Shaping a nanobody to fit a fungal peptidylprolyl isomerase

A lone tryptophan sits among the aromatic and aliphatic side chains that line a pocket in the target, a fungal peptidylprolyl isomerase. Around this oily patch lie aspartates, arginines and a proline-containing loop, so a binder has both nonpolar and charged surfaces to match.

Target sequence: MGVTKQILKPGNGVDSPKKGDEVAMHYTGWLYNPNQPENKGDKFDSSHDRGQPLRSAIGMGRLIRGWDEGVPQMTVGEEALLTITGDYAYGERGFPGLIPPNATLLFHVQLVAINGKTA

Starting nanobody: QVQLQESGGGLVQPGGSLRLSCAASGFTLSSYYMSWVRQAPGEGREWVSTIRYGSDSTYYADSVEGRFTIARDNVKNTLYLLMDSLKSDDTAVYYCARLKSGDLLHLDYYWGQGTQVTVSS

Nothing was measured in a lab: the structures were predicted, and each effect was judged by computation. Residues are numbered sequentially along each chain, without an antibody numbering scheme.

In the starting model, the binder's CDR3 loop placed L105 against that tryptophan, target W67, with binder L104 and H106 gripping either side. Binder Y33, W47 and Y59 met the target loop from P96 to L98. Each trial was compared with the best design so far, called the reference.

Trial 1 introduced G102P/Y109F in CDR3, and the predicted effect was neutral. Proline rested against target R50, which glycine had only grazed, while either ring at 109 merely brushed target F95. Binder Y53 lost its packing against target D49. The starting design remained the reference.

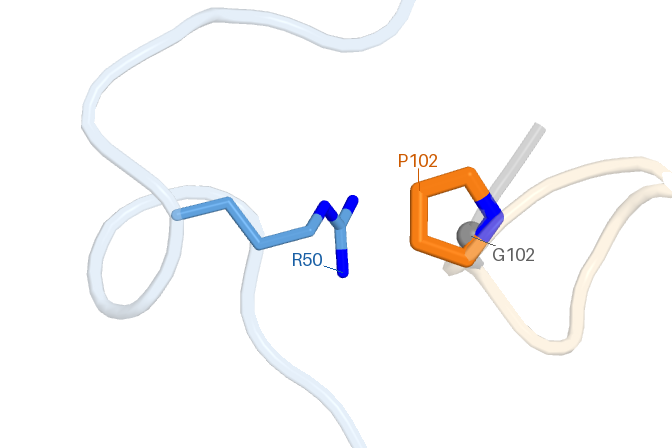
G102P beside target R50, with the old residue in gray, the new one in orange and the target in blue. Each close-up shows one of several predicted models, with close polar atoms joined by dashes; some don't hold up in repeat predictions, and the text doesn't count them.

In trial 2, D103Y/H106Q/L107F was computed to make little difference and was not kept. Tyrosine reached beyond target L54 to Y27, S47, R50 and the Q52 backbone. Glutamine preserved histidine's hydrogen bond to target S56 but gave up packing on L54 and R62, and phenylalanine traded target F95 for I64. Gains and losses along CDR3 may have cancelled.

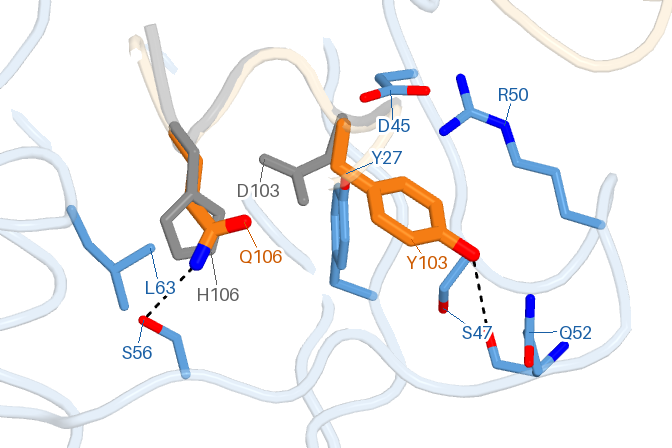
D103Y and H106Q with target Y27, R50, Q52, S56 and L63.

Trial 3, R52V/L104N/H106N, had a strongly negative predicted effect. No reliable binding arrangement emerged. In the reference, CDR2's R52 made only glancing contact, but L104 lay against target F44, D45, F95 and L98, and H106 against target L54, S56, R62 and L63. Small, polar asparagines may have covered these surfaces poorly.

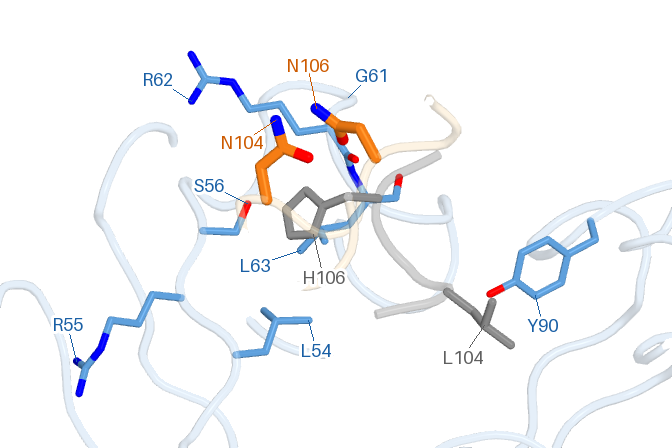
L104N and H106N laid onto the reference pose, near target L54, S56, L63 and Y90.

Y59M/G102E/L105Y, in trial 4, was computed to be highly unfavorable. The binder could not be placed with confidence. Its L105 had nestled among target Y27, L54, I64, W67 and F107, where burying a tyrosine hydroxyl could be costly. The variant also removed the CDR2 ring that covered target G97 and L98 and added an acid at 102, so the cause stayed open.

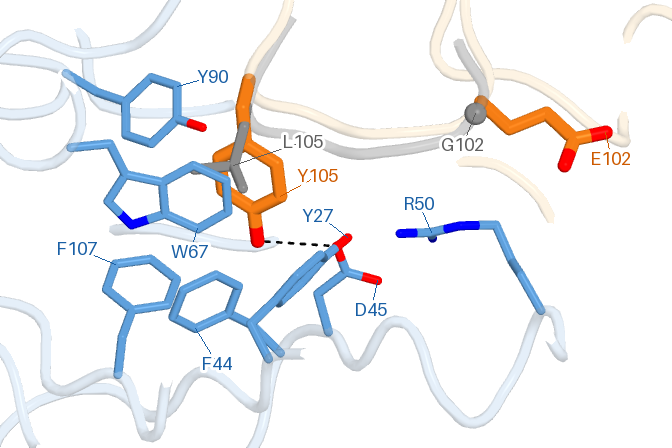
L105Y and G102E with target Y27, R50, W67 and F107.

Trial 5 made the single CDR1 substitution Y33W, and its predicted effect was positive. Tryptophan stayed against target L98 but lost tyrosine's hydrogen bond to the target F44 backbone. Elsewhere, binder L105 gained a backbone hydrogen bond with target I64, while binder Y53 and L107 shed some packing. The larger ring may have helped CDR3 settle differently. This variant became the reference.

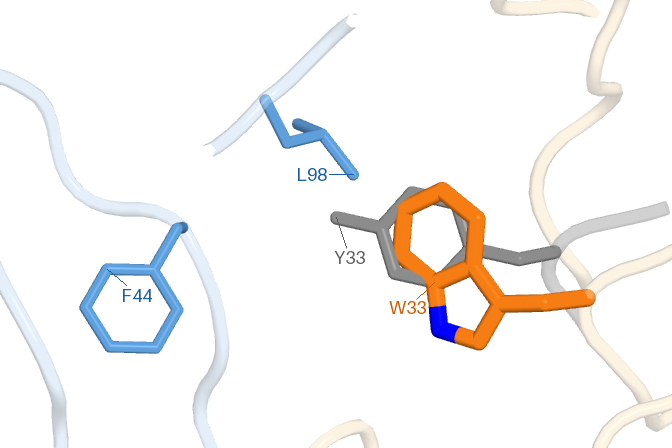
Y33W next to target F44 and L98.

For Y59F/L104G in trial 6, the predicted effect was strongly negative. The modelled complex was too uncertain to interpret. Position 59 lost only a hydroxyl, whereas glycine removed the whole side chain that had met target F44, D45 and F95. It may also have loosened a backbone that hydrogen-bonded to target D45 and Y90.

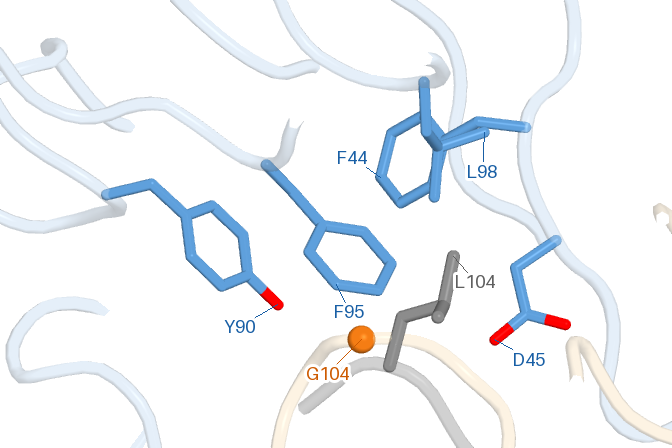
L104G among target F44, D45, Y90, F95 and L98.

Trial 7 combined Y53F/L104V/L105I and was computed to be unfavorable. Position 53 in CDR2 let go of target R50. Valine retained the contacts at 104, but isoleucine at 105 no longer reached target Y27. Binder D103 met that tyrosine instead and came close to target D45, where like charges may have repelled each other.

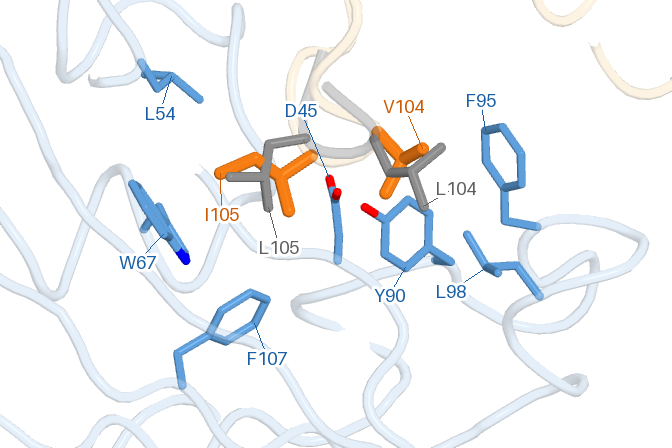
L104V and L105I with target D45, L54, W67, Y90 and F95.

G102D alone, in trial 8, had a negative predicted effect. Glycine's backbone hydrogen bond to target R50 gave way to packing and a salt bridge with the same arginine. Binder W33 and H106 gained packing, while binder Y59 lost target L98. These contacts do not readily explain the result, a reminder that pairing opposite charges need not improve a design.

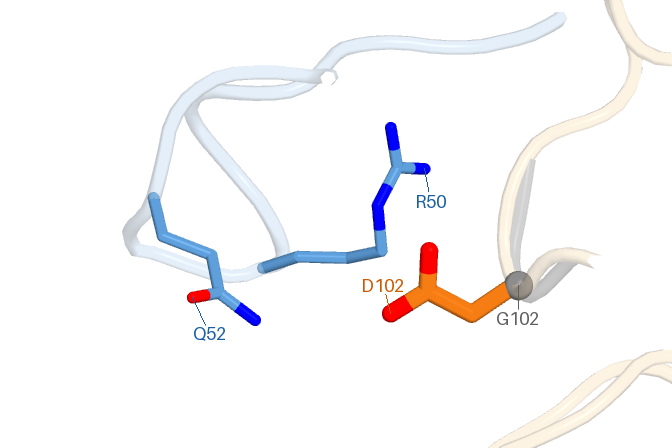
G102D near target R50 and Q52.

In trial 9, G102K/Y109D was computed to be unfavorable. Position 102 lost its backbone hydrogen bond and only skimmed target R50, while aspartate at 109 formed a salt bridge with target R93. Placing lysine near an arginine may have cost more than that bridge returned, though neither substitution was tested alone.

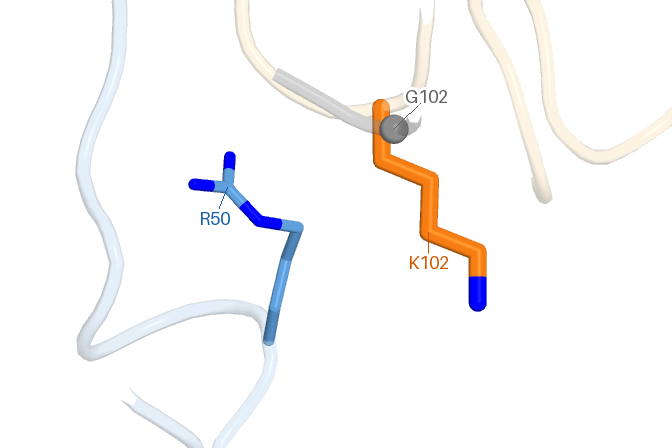
G102K alongside target R50.

Trial 10 paired G102W/H106V, with a sharply negative predicted effect. No dependable pose was found. Valine could not supply histidine's side-chain hydrogen bond to target S56, and a bulky tryptophan may have been hard to accommodate where glycine had approached target R50.

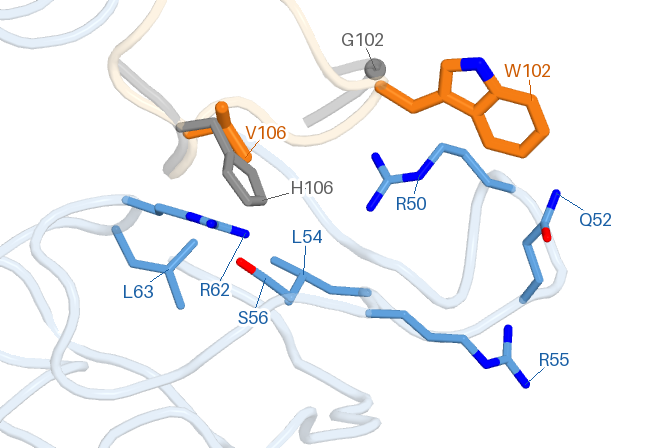
G102W and H106V with target R50, L54, S56, R62 and L63.

The predicted effect of D103M, in trial 11, was negative. Methionine kept aspartate's contact with target L54 and added Y27, S47 and R50, and the backbone of binder S31 gained a hydrogen bond to target R50. The design fared worse despite touching more of the target, and the contacts leave that unexplained.

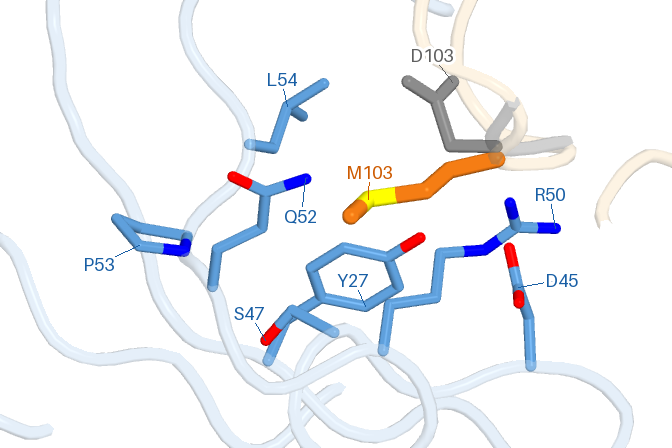
D103M among target Y27, S47, R50 and L54.

Trial 12, G102T/L104M, was computed to be favorable. Methionine held on to target F44, D45 and F95 and extended to L98 and I99, perhaps because its flexible chain suited that largely nonpolar surface. Backbone hydrogen bonds from 102 to target R50 and from 104 to target D45 disappeared, but binder Y53 now bonded to both partners. The two substitutions entered the reference together.

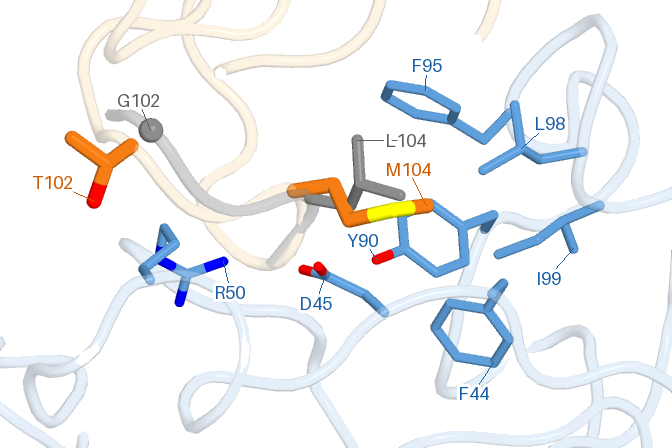
G102T and L104M with target F44, R50, F95, L98 and I99.

With W33L/R52L/D103Y in trial 13, the predicted effect was strongly negative. The binder's position became uncertain. In the reference, W33 had leaned on target F95 and L98, and R52 had formed a salt bridge with target D49. Leucines offered neither the broad ring nor the charge, which may account for the decline.

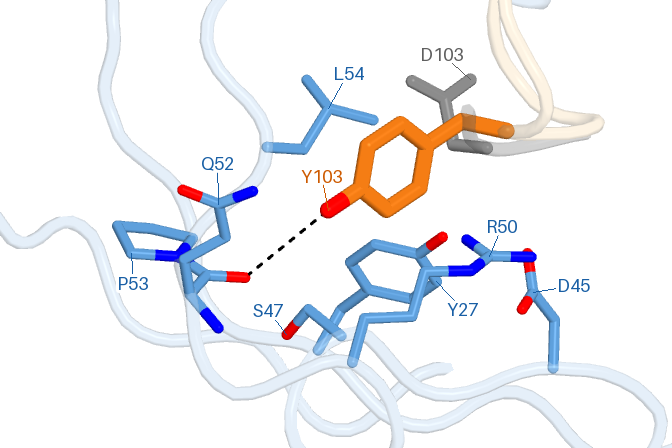
D103Y beside target Y27, S47, R50 and L54.

R52H/D103I, in trial 14, was computed to be very unfavorable. It yielded no trustworthy complex. Histidine is shorter than arginine and mostly uncharged, so it probably could not maintain the bridge to target D49. Replacing the aspartate beside target L54 with a branched, oily residue may also have contributed.

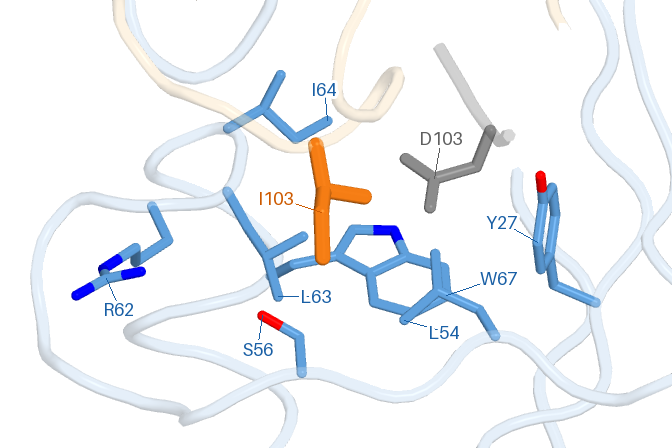
D103I laid onto the reference pose, with target Y27, L54, I64 and W67.

Trial 15 introduced Y59N/Y109F, and the predicted effect was markedly negative. Asparagine hydrogen-bonded to the target G97 backbone but lost tyrosine's contact with target L98. Position 109 lost its faint touch on target F95, and binder Y53 its bond to target R50. Since Y109F had been part of a neutral pair earlier, losing the ring at 59 seemed the likelier cause.

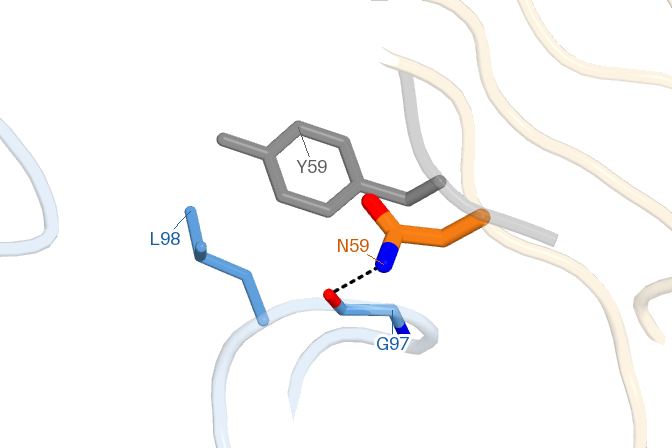
Y59N against target G97 and L98.

In trial 16, the CDR2 pair R52V/Y53F was computed to be highly unfavorable. Neither new residue kept a steady contact. The salt bridge from 52 to target D49 vanished, as did the hydrogen bonds from 53 to target D45 and R50. This charged edge of the site appeared to need polar partners.

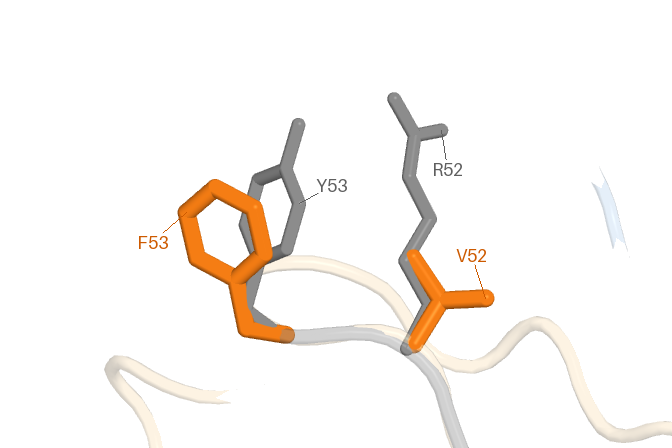
R52V and Y53F with the old binder laid onto the new pose and no target residue close enough to draw.

W33M/H106Q had a strongly negative predicted effect in trial 17. No convincing placement remained to inspect. The variant removed the rings that had met target F95 and L98 on one side and target L54, R62 and L63 on the other. H106Q had been tolerated in trial 2, which pointed tentatively to position 33, although the surrounding sequence differed.

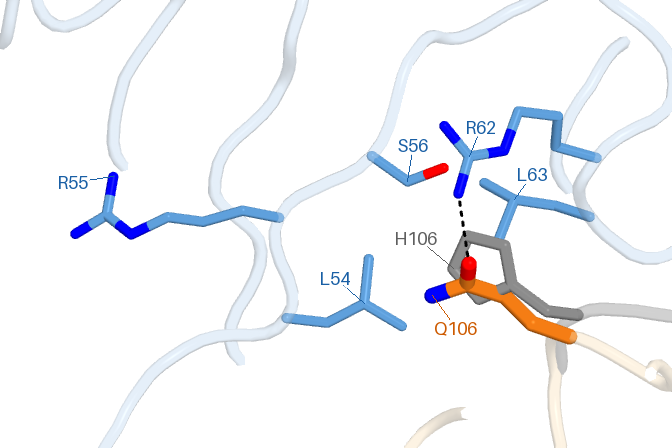
H106Q near target L54, S56, R62 and L63.

Trial 18, T102Q/M104L/L105F, was computed to be favorable. Phenylalanine kept leucine's packing partners, including target W67, and added target L63, possibly filling the pocket more fully, though the backbone bond to target I64 was lost. Glutamine settled against target R50, and leucine at 104 covered less surface but regained its backbone bond to target D45. Binder L107 recovered target F95, while binder H106 lost packing. All three substitutions were kept, with no way to divide the credit.

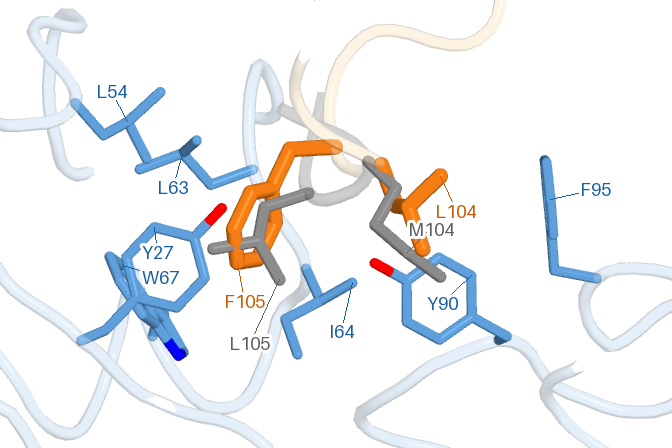
M104L and L105F with target Y27, L63, W67, Y90 and F95.

That variant was the best overall, differing from the start by Y33W/G102Q/L105F. It was computed to be far more favorable than the starting nanobody, although its predicted interface was only moderately confident.

Final sequence: QVQLQESGGGLVQPGGSLRLSCAASGFTLSSYWMSWVRQAPGEGREWVSTIRYGSDSTYYADSVEGRFTIARDNVKNTLYLLMDSLKSDDTAVYYCARLKSQDLFHLDYYWGQGTQVTVSS

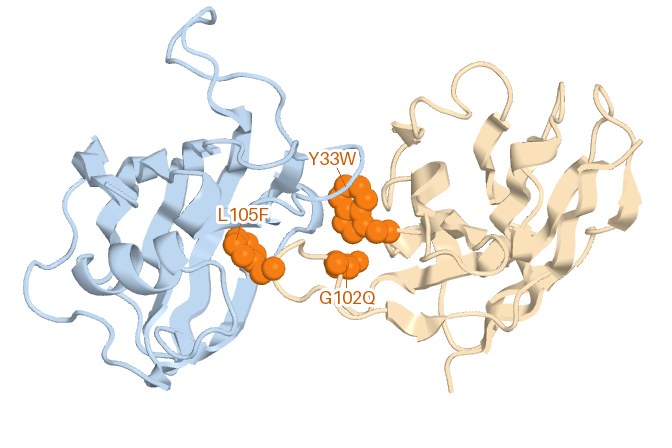
The final complex, with the target in pale blue, the binder in pale orange and the side chains that differ from the start as orange spheres.

For this target, the predictions favored a nonpolar CDR3 center: phenylalanine or leucine at binder position 105 against target W67, and leucine or methionine at 104 beside target F95, with its backbone bonded to target Y90. Around that center they favored binder H106 bonded to target S56, and the broad rings of binder W33 and Y59 against target L98. At the charged edge they preferred binder R52 and Y53, whose charge and hydroxyl complemented target D49 and R50. Neutral, polar glutamine or threonine appeared at 102 in improved designs, and no replacement bettered aspartate at 103.

The predictions argued against charge at 102, larger oily residues at 103, small or polar residues at 104, tyrosine or isoleucine at 105, loss of the rings at 33 and 59, and nonpolar replacements at 52 and 53. Most of those warnings came from combined substitutions, so they are less certain for any one position. The isolated changes at 102 and 103 added a broader caution: an extra salt bridge or wider contact did not by itself improve predicted binding.